Modelled mutations at the interface of a minibinder and a PIN domain

The target is a PIN domain-containing protein from the TACK group of archaea.

Target sequence: MRRILLDSSFLLGITELSIGMEELMSIYPRAELLTTRSVIRELSQLAGRKRRAKVAIEVIRGYDVRVLEEFDGEADEDIVRAAKQLGCAVVTFDLKLKNELLREGVPVVYLRAKKKLVLEDPSKLSED

Starting binder sequence: MSVEEEVEAMVRKVREVGASLEEVQEYIAFAEKEIKKTKDPELKKLLKRYDVMFNLELIRLAN

A model of the two together, with the target as the first chain:
């Protein structure tokens, strides 16, 4: 799996952590990093309230994150829809979104104990 | 002036001159309105791409 979809919680939170993009890239070397237009719009709406939204731009530009322009809905719904359509993993710090993605069969990278990124892939569970 | 010409002028204002936060908000509103209106798939794609650029600029300008 070589494509990873970034949600707003990841983009807002990762810039505060000593672990981050380098650890994500170690899990998925040479991953194509994606996000959606609806996530960008959500970050825009939060920018006056959350100073971290400005720093999220640095991640997007510095890691050449590609913005999927065709998703026009609510950001979380678009993440689920895009991940299923493209067959990609999602990295998120949002517990509710993580649980929804896992229920939909989407692999998720999430933050455990505020210290490390962990991959959970629901397709591997059935192989037990 | 066509929608494409109008939005290209907005893009030039942002990239080459500098746009205020209020102007960028206006450009976002314009792009979103025209995205809903147009039946031209190539124009729609262009508008969505520039909408992303305008939103990234808004984030940069916001405090």
């Amino acid at each position: 799996m070589r494509r990873i979809l970034l949600d707003s919680s990841f983009l807002l939170g990762i810039t505060e952590l000593s672990i981050g993009m380098e650890e994500l890239m170690s899990i998925y070397p040479r991953a194509e990093l994606l996000t959606t237009r609806s996530v960008i719009r959500e970050l825009s709406q939060l920018a006056g309230r959350k100073r971290r939204a400005k720093v999220a731009i640095e991640v997007i530009r510095g890691y050449d994150v590609r913005v999927l322009e065709e998703f026009d809905g609510e950001a979380d719904e678009d993440i689920v829809r895009a991940a299923k359509q493209l067959g990609c993993a999602v990295v998120t710090f949002d517990l509710k979104l993580k649980n929804e993605l896992l229920r939909e069969g989407v692999p998720v990278v999430y933050l455990r104990a505020k210290k490390k990124l962990v991959l959970e892939d629901p397709s591997k569970l059935s192989e037990d | 002036m066509s929608v494409e010409e109008e939005v290209e002028a907005m893009v030039r204002k942002v990239r080459e001159v500098g746009a205020s936060l209020e102007e960028v908000q206006e450009y976002i509103a314009f792009a979103e309105k025209e995205i809903k209106k147009t039946k031209d798939p190539e124009l729609k794609k262009l508008l969505k791409r520039y909408d992303v650029m305008f939103n990234l600029e808004l984030i940069r300008l916001a405090n």

All the structures here are models, and every effect on binding is a computed score rather than a laboratory measurement.

The first candidate carries one mutation in the binder's third helix, N55Y, written here as N55->Y. It scores far below the parent, which is the starting design. In the parent, the binder's N55 lies against R41 and S44 of the target and hydrogen-bonds to S44. With tyrosine the model finds no reliable placement for the binder, so there are no new contacts to read. A likely reason is size: the bulky ring may not fit where the small amide did. The parent is kept.

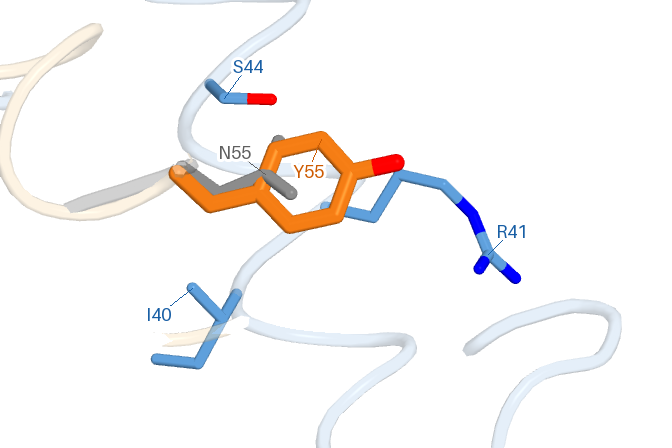
N55->Y in the binder, with the old side chain in gray, the new one in orange and target residues I40, R41 and S44 in blue. Dashes in these pictures mark polar contacts in a single prediction; the text follows the consensus of the predictions, so the two can differ.

The second candidate changes I59->V, near the end of the same helix. Predicted affinity decreases, and the parent stays. The binder's I59 sits among L43, S44, A47, A53 and I57 of the target, a largely greasy patch. Valine keeps all of these neighbors except L43, and N55 of the binder also loses its contact with R41. Valine is just as nonpolar but one carbon shorter, so it probably fills the patch less completely.

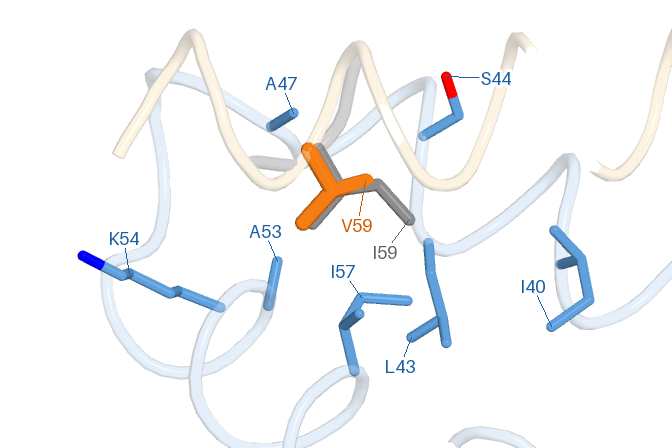
I59->V in the binder, beside target residues L43, S44, A47, A53 and I57.

Next comes L56->Y, also in the third helix. This mutation is disfavored by the calculation, and the parent does not change. Leucine at 56 touches only I40 of the target. Tyrosine reaches further, to I40, I57 and R61, yet the score falls, and the binder's N55 again loses R41. One possible reason is that the tyrosine hydroxyl is polar and gains little beside isoleucines. More contacts do not guarantee a better score.

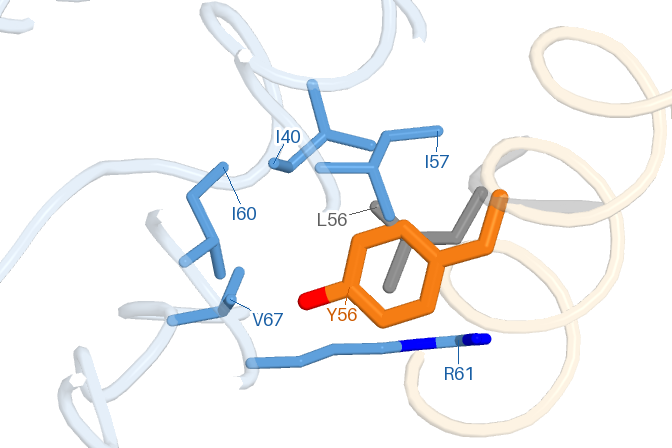
L56->Y in the binder, near target residues I40, I57 and R61.

The fourth candidate returns to the other greasy position with I59->M. Its score is essentially level with the parent's, so the mutation is not carried forward. Methionine still touches L43, S44, A47 and I57 of the target and gives up only A53. It is nonpolar, flexible and similar in bulk to isoleucine, which may be why the exchange is close to neutral.

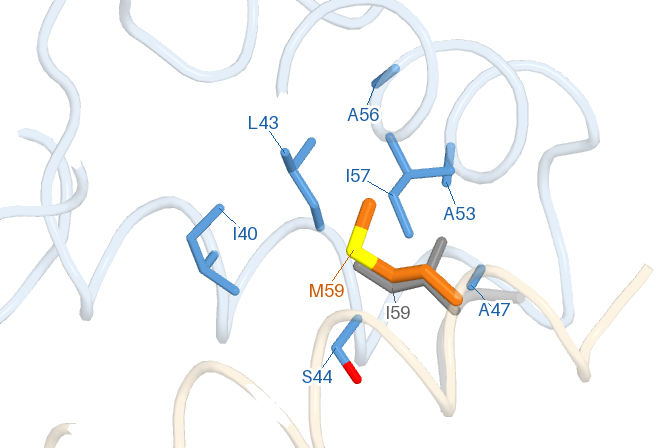
I59->M in the binder, with target residues L43, S44, A47, A53 and I57.

The fifth candidate makes a different change at position 56, L56->F. It scores above the parent and becomes the new parent. Where leucine met only I40, phenylalanine packs against I40, I57, I60 and V67 of the target. The surroundings change too: the side chain of K48 in the binder now hydrogen-bonds to the backbone of E70, D51 lies against R37, and L58 touches S44. A flat, wholly nonpolar ring plausibly suits this cluster of aliphatic side chains, and it lacks the hydroxyl that tyrosine brought.

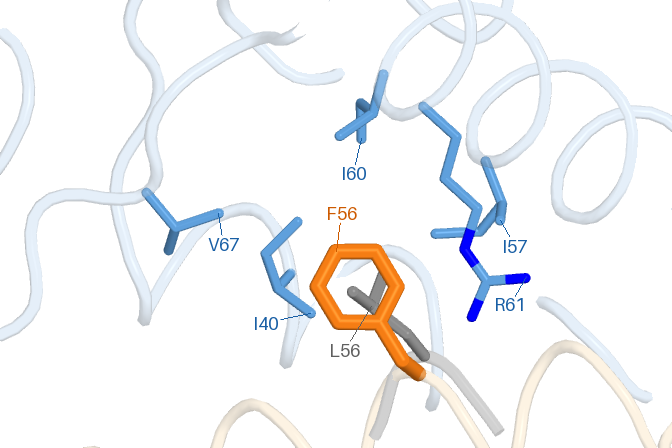
L56->F in the binder, facing target residues I40, I57, I60 and V67.

With F56 in place, N55->Y is tried on the new parent. The calculation puts it far below. The asparagine still packs on R41 and S44 of the target and hydrogen-bonds to S44, while the tyrosine version yields no dependable pose. As on the starting design, the added bulk is the simplest explanation, though without a trustworthy model it remains a guess. The F56 parent is retained.

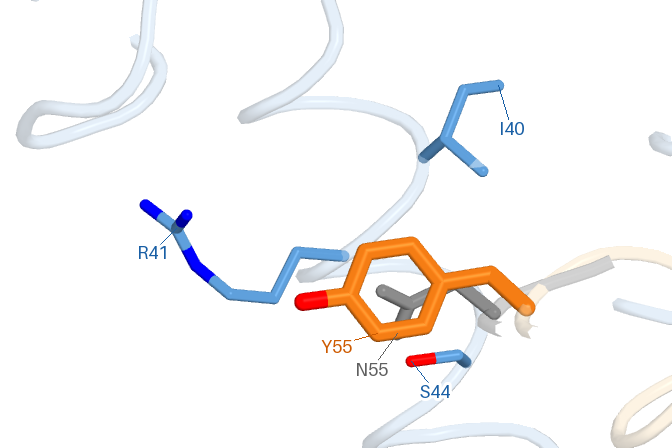
N55->Y in the binder carrying F56, with target residues I40, R41 and S44.

The same position then receives a small residue, N55->S. This mutation is predicted to diminish binding severely, and the parent holds. Serine is polar and can hydrogen-bond, but it is shorter than asparagine and may not reach S44 of the target while also covering R41. The model gives no settled arrangement that would confirm this.

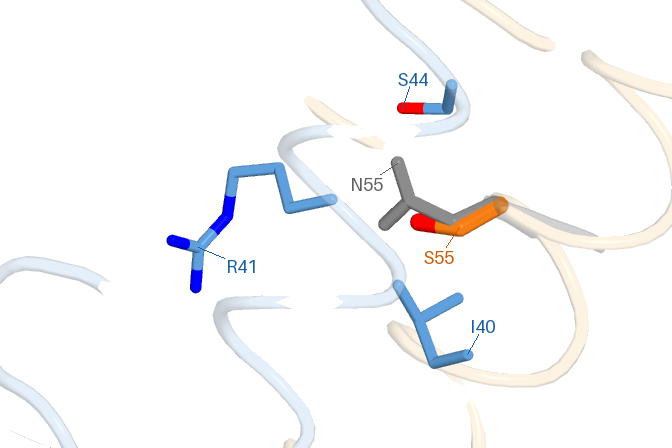
N55->S in the binder, with target residues I40, R41 and S44.

The next candidate has two mutations, N55->R and F56->L, the second restoring the original leucine. Together they are computed to be very unfavorable, and the parent remains. No credible pose emerges, so the loss cannot be divided between them. Arginine would place a positive charge near R41 of the target, and leucine would give up the aromatic ring that packs on I40, I57, I60 and V67. Either could contribute.

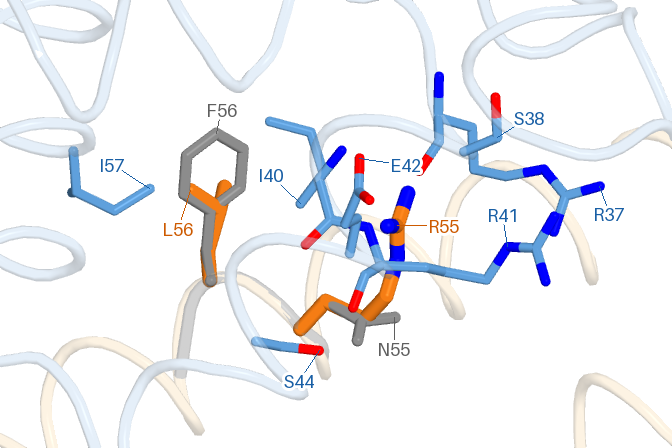
N55->R and F56->L, laid onto the parent's pose, near target residues I40, R41, S44 and I57.

Attention moves one helical turn back, to D51->S. The candidate scores far below the parent, which stands. The binder's D51 forms a salt bridge with R37 of the target and packs against it. Serine is neutral, so it cannot replace that charge pairing, and the model no longer places the binder with any assurance. The lost charge is the most direct explanation.

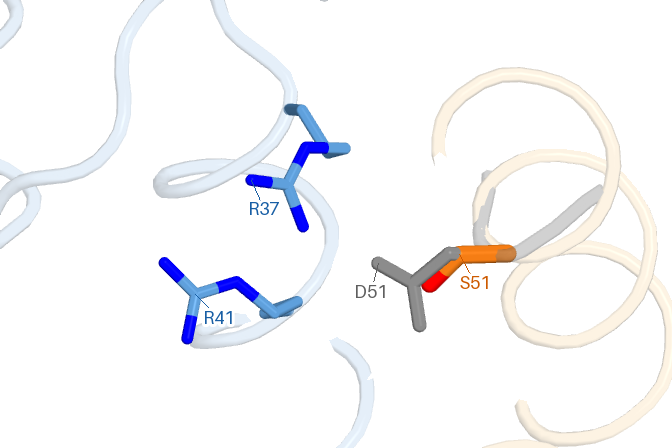
D51->S, laid onto the parent's pose, with target residues R37 and R41.

Two mutations follow together, I35->V in the binder's second helix and N55->Q in the third. Predicted affinity decreases, though less drastically than in the previous trial, and the parent is unchanged. I35 makes only marginal contact with R37 of the target, and so does valine. Glutamine keeps the hydrogen bond to S44 but swaps R41 for I40. Elsewhere the binder's K48 loses its salt bridge with D72 and its hydrogen bond to the backbone of E70, and D51 no longer packs on R37. The longer side chain may disturb the fit, but the pair was not separated.

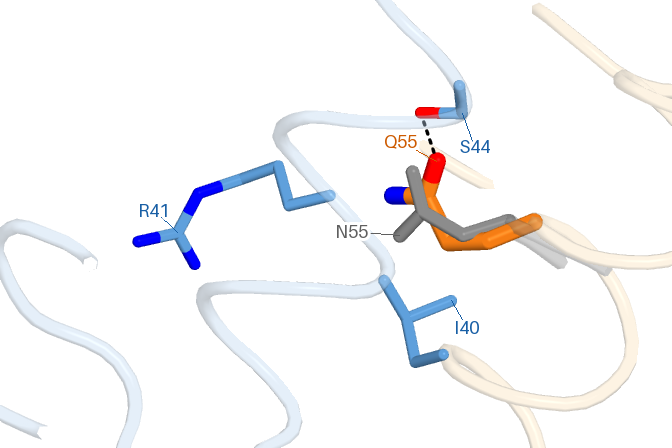
N55->Q in the binder, with target residues I40, R41 and S44.

Another pair comes next: R49->N in the third helix and A62->D in the loop that follows it. The pair is strongly disfavored by the calculation, and the parent is kept. R49 lies along E69 of the target, and A62 rests on A47. Asparagine removes a positive charge next to a glutamate, while aspartate brings a charge to a small nonpolar contact. Both changes look unhelpful on chemical grounds, but there is no reliable pose, and their shares cannot be told apart.

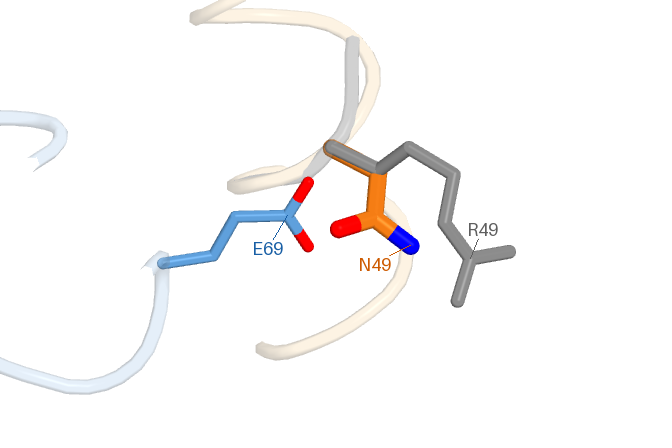
R49->N, laid onto the parent's pose, beside target residue E69.

The next candidate carries L58->N, in the third helix. It scores far above the parent and takes its place. Leucine at 58 merely packs against S44 of the target. The asparagine side chain hydrogen-bonds to S44 twice over, to its side chain and to its backbone. The binder's R49 also gains a salt bridge with E69. A polar amide probably suits a serine better than a greasy side chain does.

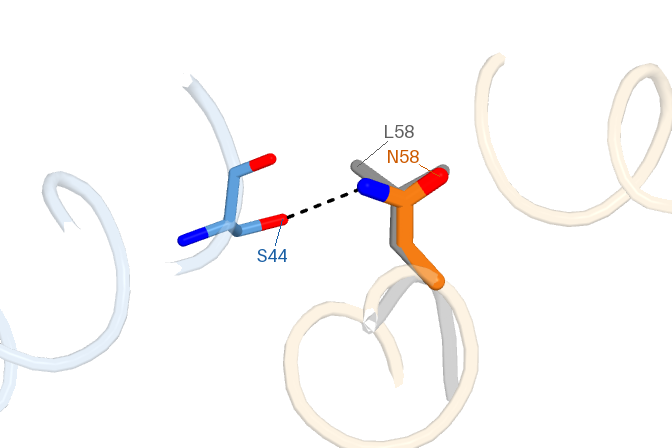
L58->N in the binder, at target residue S44.

On the parent with F56 and N58, D51->S and N55->Y are now combined. The calculation places this candidate far below the parent, which stays. This time there is a pose to examine. S51 hydrogen-bonds to R37 of the target instead of forming a salt bridge, and Y55 hydrogen-bonds to R37 while packing on R37, I40, R41 and S44. The hydrogen bond from N55 to S44 is gone, as is one from the backbone of the binder's R60 to K54. New contacts evidently do not compensate, perhaps because no negative charge at 51 now faces R37.

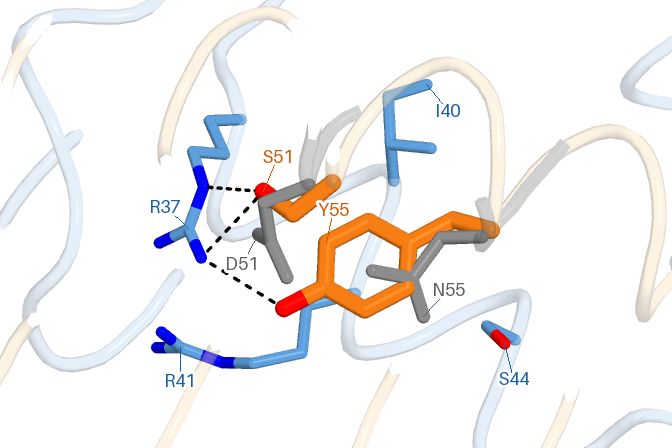
D51->S and N55->Y in the binder, around target residues R37, I40, R41 and S44.

N55->Y is then tested alone on this same parent. It scores below, by a clear but not extreme margin, and the parent remains. Y55 packs on I40, R41 and S44 of the target, and E32 in the binder's second helix gains a salt bridge with R37. What disappears is the hydrogen bond to S44. Wider packing seems not to repay that polar contact.

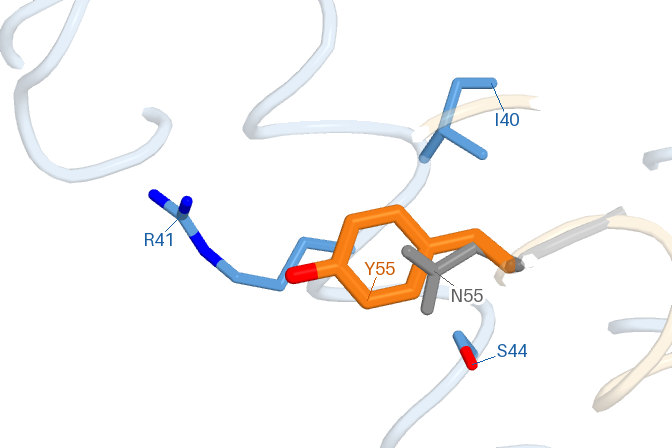
N55->Y in the binder carrying F56 and N58, with target residues I40, R41 and S44.

Its former partner, D51->S, is likewise tested alone. Binding is predicted to weaken greatly, and the parent is retained. The salt bridge between the binder's D51 and R37 of the target has no counterpart in a confident model of the serine version. The result matches the one on the earlier parent, which strengthens the inference that a negative charge matters here.

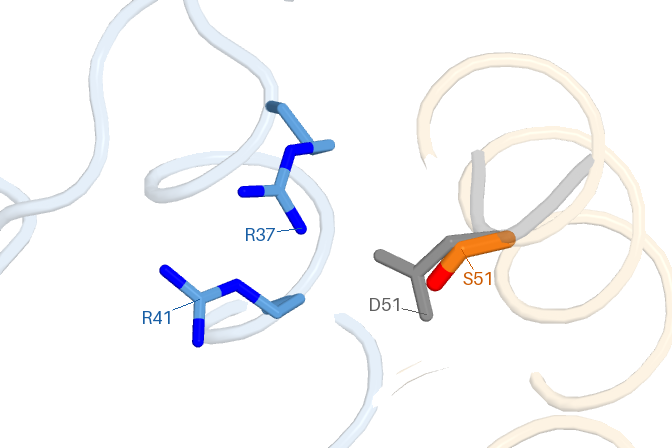
D51->S, laid onto the parent's pose, with target residues R37 and R41.

D51->S appears once more, now joined by K48->R. The pair is computed to be highly unfavorable, and the parent does not move. The binder's K48 packs on R37 and E69 of the target and forms a salt bridge with D72, although its positive charge also lies close to that of R37. Arginine preserves the charge, but with serine at 51 nothing negative there would offset R37. Since D51->S alone does comparable harm, this trial says little about arginine at 48.

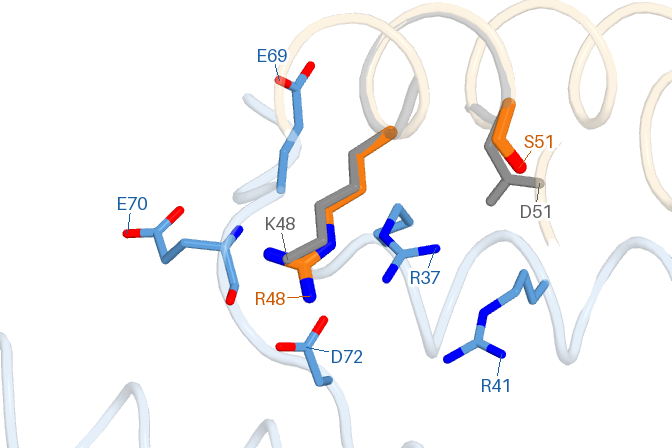
K48->R and D51->S, laid onto the parent's pose, near target residues R37, E69, E70 and D72.

The following candidate pairs Y50->A with N55->Y, both in the third helix. It falls far below the parent, which is kept. Neither Y50 nor its alanine replacement makes a steady contact with the target. Y55 packs on I40 and S44 but lacks the hydrogen bond to S44, and the backbone of the binder's R60 loses its bond to K54, even though E32 gains a salt bridge with R37. The drop is larger than for N55->Y alone on this parent, so losing Y50 may add to the harm, but the contacts do not show how.

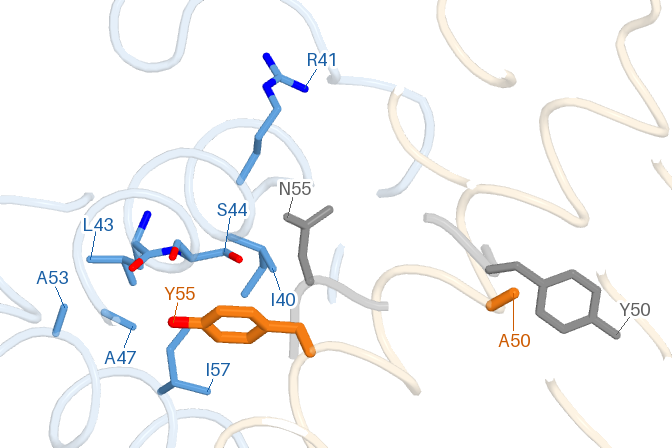
Y50->A and N55->Y in the binder, with target residues I40, R41, S44 and I57.

At position 59, I59->F is tried. It is predicted to diminish binding by a large margin, and the parent stays. I59 here touches L43, S44, A47, A53, K54 and I57 of the target. Phenylalanine is nonpolar as well, but it is larger and rigid, and it may be too bulky for a site already closely surrounded. No firm pose is available to test that idea.

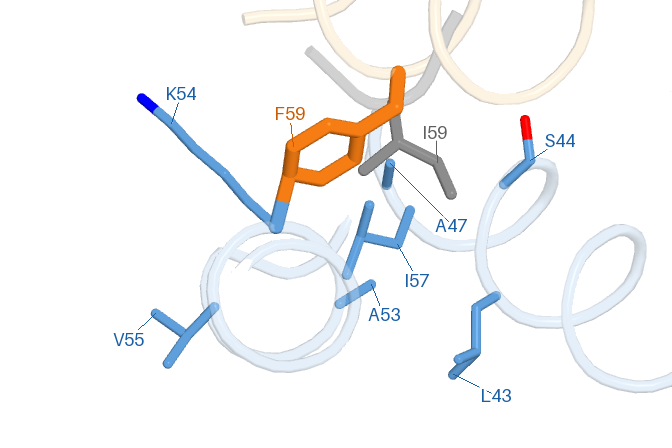
I59->F in the binder, among target residues L43, S44, A47, A53, K54 and I57.

The last candidate combines V11->A in the binder's first helix with K48->R in the third. It scores above the parent and replaces it. Position 11 has no steady contact with the target before or after. R48 keeps the packing on R37 and E69 and the salt bridge with D72, and adds packing on E70 and a side-chain hydrogen bond to its backbone. Two contacts vanish: F56 with V67, and the R60 backbone with K54. Arginine's larger charged group may suit this acidic loop, but the mutations were never separated, so the gain belongs to the pair.

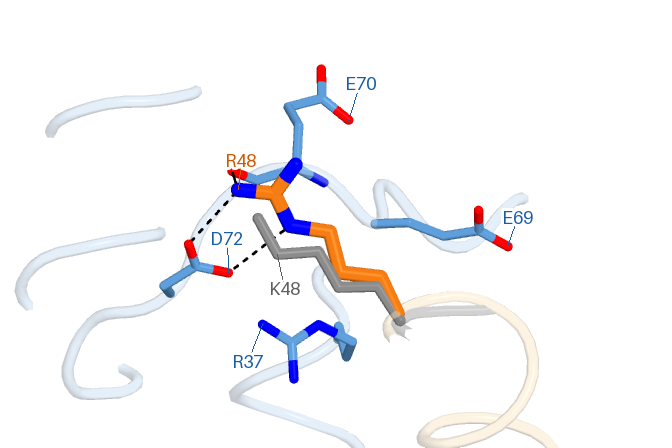
K48->R in the binder, with target residues R37, E69, E70 and D72.

This last candidate is the overall best, predicted to bind far better than the starting design. It differs from it by V11->A, K48->R, L56->F and L58->N.

Final binder sequence: MSVEEEVEAMARKVREVGASLEEVQEYIAFAEKEIKKTKDPELKKLLRRYDVMFNFENIRLAN

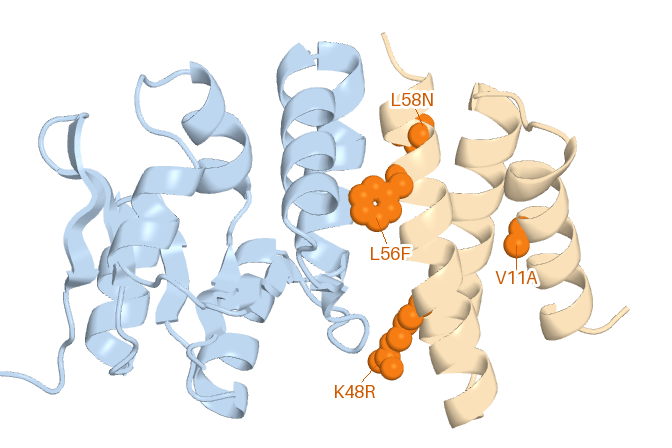
The whole final complex, with the target in pale blue, the binder in pale orange and the side chains that differ from the start as orange spheres.

Taken together, the predictions favor a binder whose third helix matches the target's alternation of charged, polar and greasy surface. Position 51 calls for a negative charge facing R37 of the target; serine there is heavily penalized every time, alone or in company. Position 55 favors asparagine, which packs on R41 and S44 and hydrogen-bonds to S44. Tyrosine and serine score lower on their own, and arginine and glutamine do so only in pairs, so the case against those two is less certain.

Position 58 favors asparagine over leucine, again for S44. Position 56 favors phenylalanine against I40 and I57, while tyrosine scores below even the original leucine. Position 59 needs a mid-sized nonpolar side chain for the pocket around L43, A47 and I57: isoleucine and methionine are nearly equal, valine is weaker, and phenylalanine is much worse.

Near the acidic residues E69, E70 and D72, positive side chains at 48 and 49 look suitable. Arginine at 48 is supported only alongside V11->A, and the warning against asparagine at 49 comes only with A62->D. The binder's E32, paired with R41, and V52, packed on R37 and V67, also belong to the final interface, but neither was varied. What the predictions advise against is removing the charge opposite R37, giving up the hydrogen bond to S44 for extra bulk, or crowding the pocket at 59.